User: A tryptophan sits in a helix at the site I am interested in, on a putative peptidyl-prolyl cis-trans isomerase.

The target is: MANYPQLNKEVQQGEIKVVMHTNKGDMTFKLFPNIAPKTVENFVTHAKNGYYDGITFHRVINDFMIQGGDPTATGMGGESIYGGAFEDEFSLNAFNLYGALSMANSGPNTNGSQFFIVQMKEVPQNMLSQLADGGWPQPIVDAYGEKGGTPWLDQKHTVFGQIIDGETTLEDIANTKVGPQDKPLHDVVIESIDVEE

My starting minibinder, 90 residues long, is: SNVDPKEIRSAVAEALGIPEGNVMAHLERVSPTDARADVYVFKNGKFHDFSVEVDEETTQREALRSLLDQAIEAGIATREGADRVLARVN

This is the structural model for those sequences.
Amino acid sequence: MANYPQLNKEVQQGEIKVVMHTNKGDMTFKLFPNIAPKTVENFVTHAKNGYYDGITFHRVINDFMIQGGDPTATGMGGESIYGGAFEDEFSLNAFNLYGALSMANSGPNTNGSQFFIVQMKEVPQNMLSQLADGGWPQPIVDAYGEKGGTPWLDQKHTVFGQIIDGETTLEDIANTKVGPQDKPLHDVVIESIDVEE
Amino acid sequence: SNVDPKEIRSAVAEALGIPEGNVMAHLERVSPTDARADVYVFKNGKFHDFSVEVDEETTQREALRSLLDQAIEAGIATREGADRVLARVN
């Protein structure tokens, strides 16, 4: 039976636990270095070096996702630890489910530092009913139906982690008041990210 | 901007003859004055992606025309369906 690490909240052998401390509260994730090794290395290295400290969630769309990781807060910035854009690490074991930690990009193999957290709570029913025939694994289809997510982003954005605690913080951030370009009127700030290895 | 992704979503669904729930549309900022409309269509068991850059002068009709032309090139829309919807949009 294939392993879908997002379908349980236990941090398993080889997974990495992180706690993201924000001015709205904490979110805890588990990361999947076996699924997305370069992506996880990039995120963890940036987190340990304080790259994300003081960076905002500059784009927040309620009932879709929250996006951050750009030091410029414009959507145009951010660098990888590799000195340039790096390749996607798609998997048939990780999907853009509710609470997934996934890489923002500007097309294939353009990963930098920006990431998003999926917050969409309901997959449209017509879409959901067709996923199994489209090749999505049944346990993942069931999870999309139970918890939500963004299946149209699958195989387009590298999933490298999953929320395991602090869903209320995710919801609070997603419900913040936004102005033009979906930018929060009051900054939502990543204060620090603790990495547990 | 003069482009509303909710109206794009509805118009694309109508032009393609599919439920609105099979279309997602989002605006992503590209610069202080420019955005990109990203549209995702689920049709025939597949997701199709289309995009158009929009600025302060781009009309809803211009953005929609570009997206529907891409859908026609992908084989999931017809000129007749696209033209019918475009006739009702500014």

How are mutants judged?

Advisor: Each is compared with the current lead, initially your starting design. All structures and binding outcomes here come from computation, with no experimental measurement behind them. Your tryptophan is target W152.

User: What does D49A do in the binder's third strand?

Advisor: The starting design has no reliable placement on the target, so D49 has no assignable partners. With alanine, computed binding goes down. The mutant's placement is also uncertain, leaving the loss unexplained.

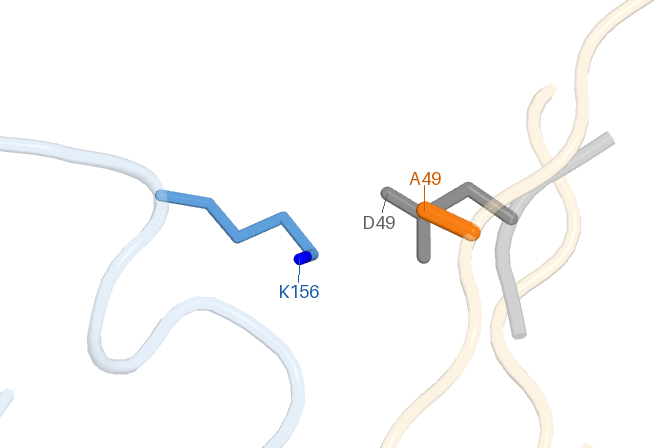
Binder substitution D49A near target K156, with the old side chain gray, the new one orange and target residues blue. Dashes in these pictures mark polar contacts in a single prediction; some don't hold up in repeat predictions, and the text doesn't count them.

User: What about E28M, F47N and D49T together?

Advisor: Binder E28 is in the first strand and the other two are in the third, all without defined contacts. Predicted affinity is about the same. No convincing binding mode emerges, and the starting design remains the current lead.

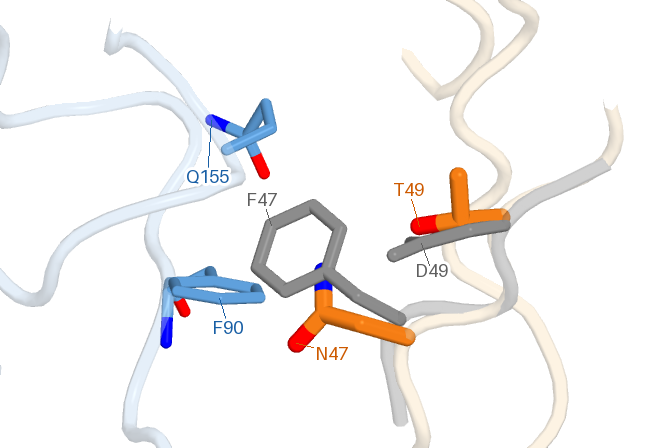
F47N and D49T with target F90 and Q155, the old binder overlaid on the new pose.

User: And V52A?

Advisor: This trims a third-strand valine whose contacts are likewise undefined. The modelled interface is essentially unchanged. Docking remains uncertain, and the substitution is dropped.

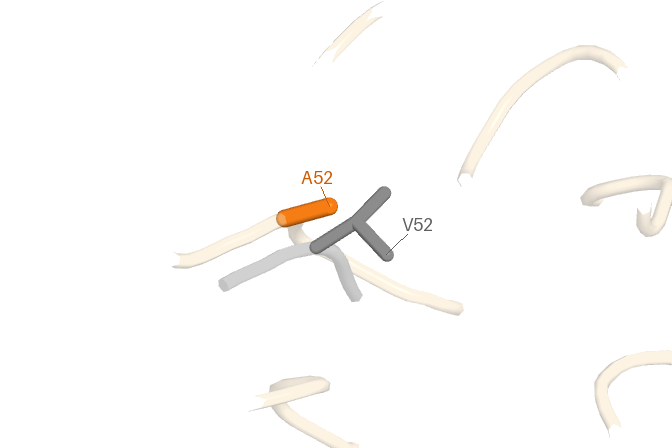
V52A, with no target residue near enough to draw.

User: How does N22S fare?

Advisor: Binder N22 lies in a loop, with no partner that can be named. Serine brings a large predicted gain, and this mutant becomes the current lead. The binder now has a defined placement, with S22 grazing target N126, M127 and Q130. A smaller side chain may fit more easily beside that helix in this background, but such light contacts do not explain the size of the gain.

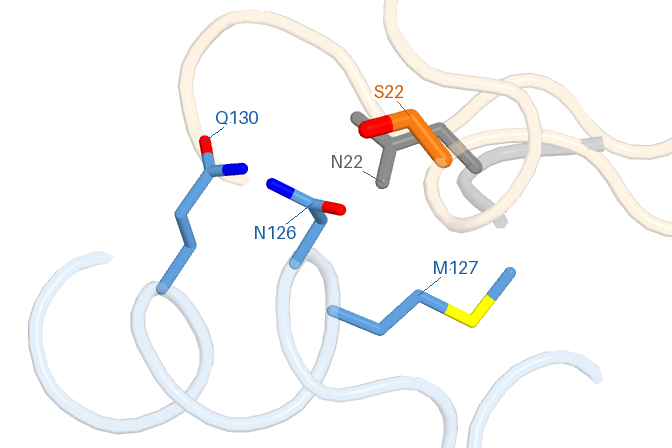
N22S beside target N126, M127 and Q130.

User: What happens with G45Q?

Advisor: This binder loop glycine lightly brushes target Q130, G134 and W136. The modelled interface deteriorates sharply with glutamine, and the mutant cannot be placed reliably. A flexible polar side chain may be a poor match for this spot, or the loop may change shape.

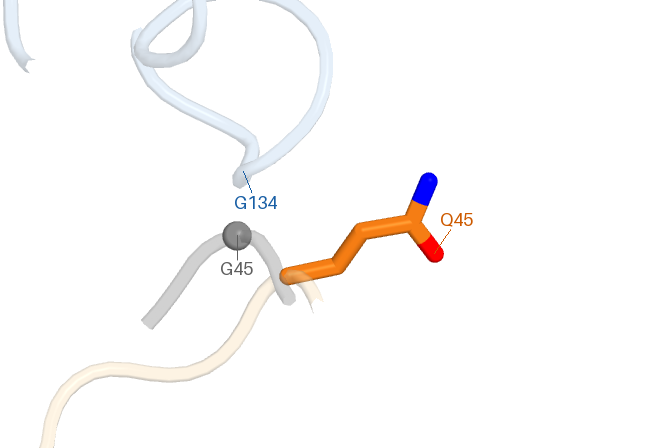
G45Q near target G134, the mutant overlaid on the earlier design's pose.

User: And Y40V, in the second strand?

Advisor: Binder Y40 rests against target W152 and K156. The valine mutant is a far poorer predicted binder, with no dependable docking. Valine is probably too short to cover the surface that the aromatic ring reaches.

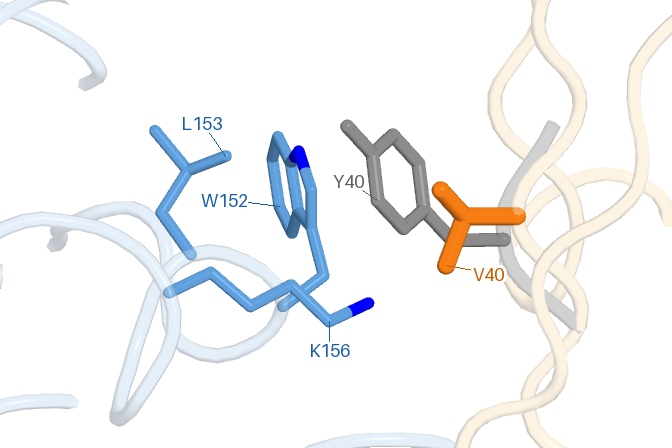
Y40V with target W152, L153 and K156.

User: What does P19Y do?

Advisor: P19, in a binder loop, sits against target N126. Predicted affinity is lower with tyrosine. Despite its size, the new residue only skims N126, which suggests that compact, rigid proline holds the loop against the helix better.

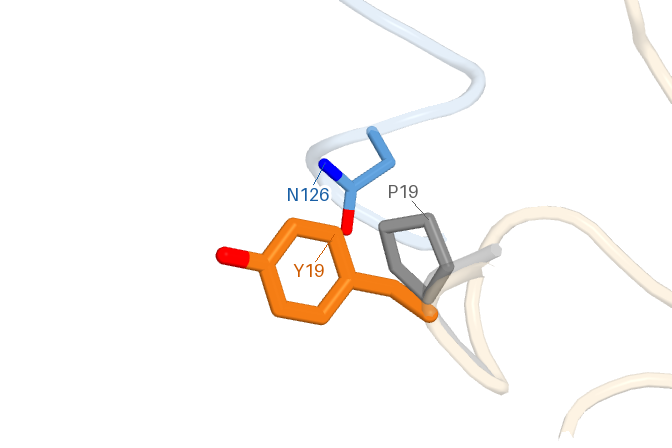
P19Y beside target N126.

User: Suppose V30A, F42Y and D49L are combined.

Advisor: Binder V30, in the first strand, just reaches target M76. F42, in the second, nestles against target M127, Q130, L131 and W136, while D49 forms a salt bridge with target K156. Computed binding goes down steeply, and the placement becomes uncertain. Removing the charge pair or pushing a hydroxyl into a largely nonpolar patch could be responsible, but this mutant cannot separate the three substitutions.

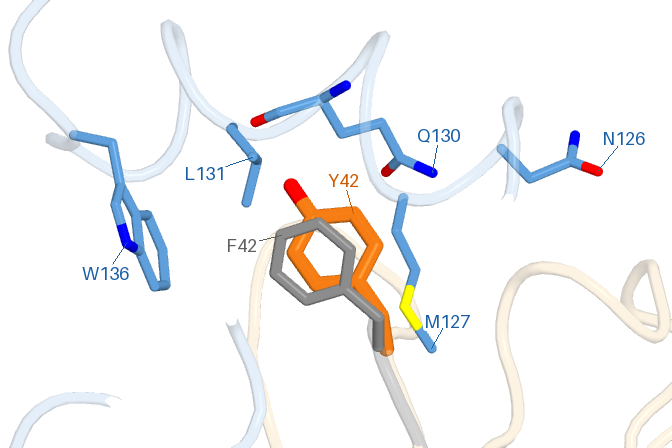
F42Y among target N126, M127, Q130, L131 and W136, the mutant overlaid on the earlier design's pose.

User: What about F42S alone?

Advisor: It removes the ring lying against target M127, Q130, L131 and W136. The result is a large predicted loss, with no trustworthy docking left. Small, polar serine presumably cannot supply the hydrophobic contact this patch favors.

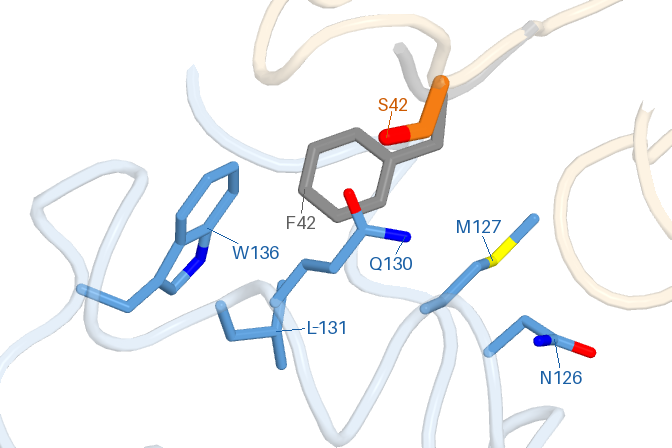
F42S with target N126, M127, Q130, L131 and W136, the mutant superimposed on the earlier design's pose.

User: And F42W?

Advisor: Here the phenylalanine on that same patch gives way to a larger ring system. Computed binding goes down, though less than with serine. W42 hydrogen-bonds to target Q130 and retains contact with L131 and W136, but no longer rests on M127. Elsewhere, binder M24 gains contact with target M120. The additions apparently do not make up for a poorer fit at M127, and the current lead still carries only N22S.

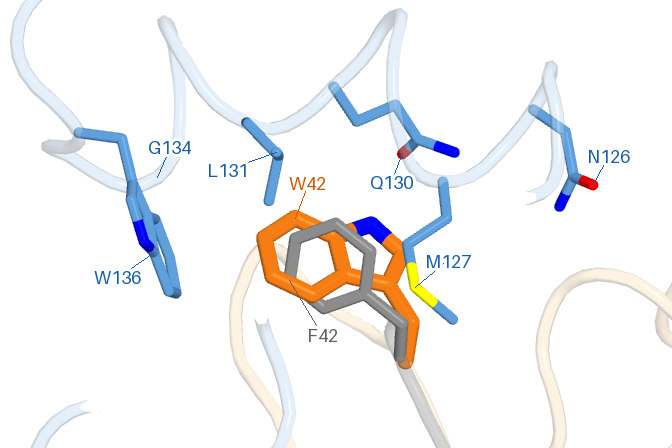
F42W among target N126, M127, Q130, L131, G134 and W136.

User: How does H26Y compare?

Advisor: Binder H26, in the first strand, touches target F64 and W152 and hydrogen-bonds to the latter. The modelled interface improves greatly, so Y26 joins S22 in the current lead. Tyrosine lies against F64 but gives up the W152 interactions. Binder Y40 also loses contact with target K156, and binder F42 with target L131 and W136. The larger ring may suit the aromatic surface at F64 better, although the contacts alone do not account for the gain.

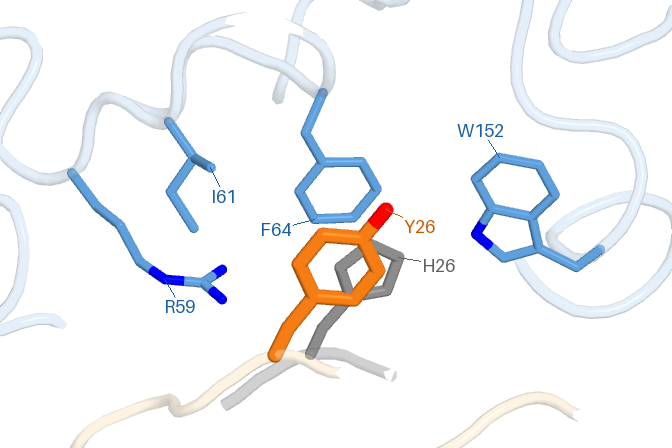
H26Y with target R59, I61, F64 and W152.

User: What if S22N puts the original asparagine back?

Advisor: In the current lead, binder S22 hydrogen-bonds to target N126. Predicted affinity is higher with asparagine, which is carried forward. N22 bonds to the same partner, perhaps with better geometry. Serine is favored alongside H26 and asparagine alongside Y26, so the preference at this position appears to depend on the rest of the binder.

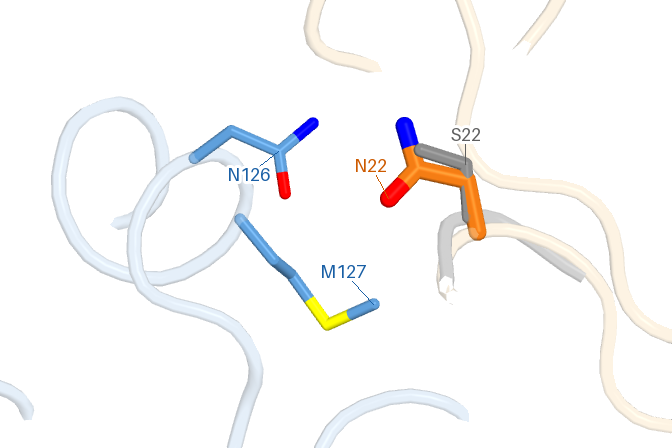
S22N beside target N126 and M127.

User: What about I18L, F42M and G45F together?

Advisor: Binder I18 is a loop residue with no persistent target contact. F42 now touches target M127 and Q130, and the backbone of G45 hydrogen-bonds to Q130. This mutant is a better predicted binder and becomes the current lead.

L18 still has no consistent partner, and M42 retains both of the phenylalanine's contacts. F45 keeps the backbone hydrogen bond while laying its ring against target Q130 and D133, and binder Y26 gains contact with target W152. Flexible methionine plausibly preserves the nonpolar fit, while F45 covers more of the helix. Glutamine's loss at position 45 therefore need not mean that only glycine fits, though the backgrounds differ. None of the three substitutions can be credited individually.

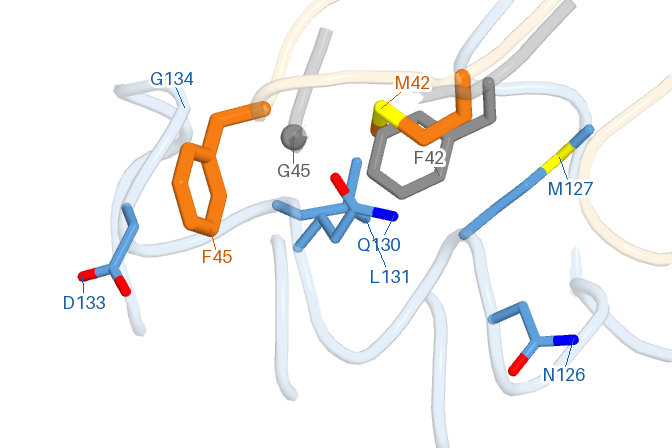
F42M and G45F with target N126, M127, Q130, L131, D133 and G134.

User: What does S31Y do?

Advisor: S31, in the binder's first strand, makes glancing contact with target M76. Tyrosine gives a predicted loss, so serine stays. Y31 sits more fully against M76, but the salt bridge between binder E28 and target R59 disappears. The bulky ring may shift the strand, sacrificing a more useful interaction than it adds.

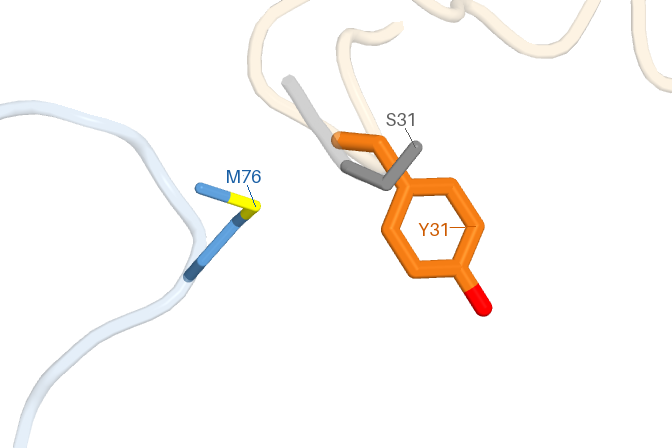
S31Y beside target M76.

User: And Y26H?

Advisor: Binder Y26 lies against target F64 and W152 in the current lead. With histidine restored, predicted affinity is far lower, and the binder has no reliable placement. This agrees with H26Y and suggests that the smaller, more polar ring fills this aromatic site less well.

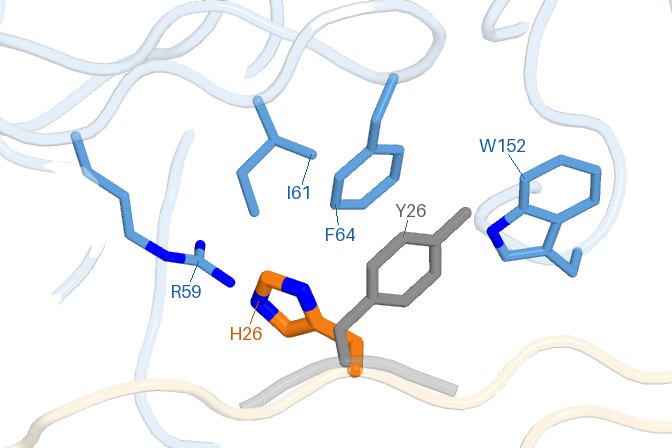
Y26H with target R59, I61, F64 and W152, the mutant overlaid on the earlier design's pose.

User: Which design comes out best overall?

Advisor: The one carrying I18L, H26Y, F42M and G45F, with the original N22. It is a far better predicted binder than the start, and its interface is modelled with confidence.

Its sequence is: SNVDPKEIRSAVAEALGLPEGNVMAYLERVSPTDARADVYVMKNFKFHDFSVEVDEETTQREALRSLLDQAIEAGIATREGADRVLARVN

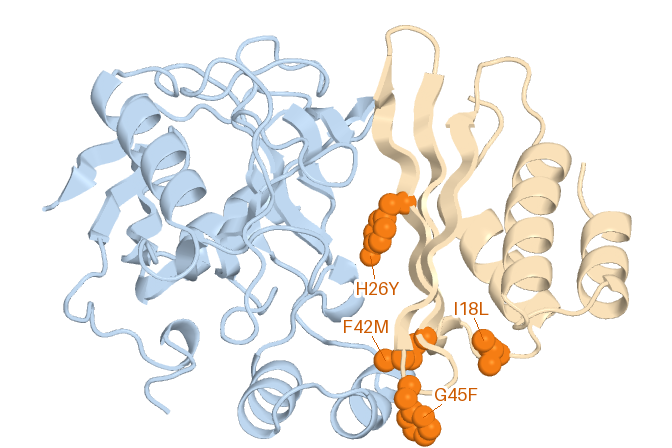
The whole final complex, with the target pale blue, the binder pale orange and side chains that differ from the start as orange spheres.

User: What does this target want from a binder?

Advisor: The predictions favor an aromatic and nonpolar core around target W152. Binder Y26 spans target F64 and W152, and Y40 covers W152 and L153. Binder M24 and F47 also touch both W152 and M127, though neither is varied alone.

Along the target helix from N126 to D133, they favor proline at binder position 19, a small hydrogen-bonding residue at 22 (asparagine when Y26 is present), and a medium-sized hydrophobic residue at 42. M42 and F45 are supported as a set with L18. Two salt bridges complete the modelled interface: binder E28 to target R59, and binder D49 to target K156.

The predictions argue against histidine at 26, valine at 40, serine or tryptophan at 42, glutamine at 45, and tyrosine at 19 or 31. They favor added bulk where it fits the surface, and extra contacts alone do not guarantee a predicted gain.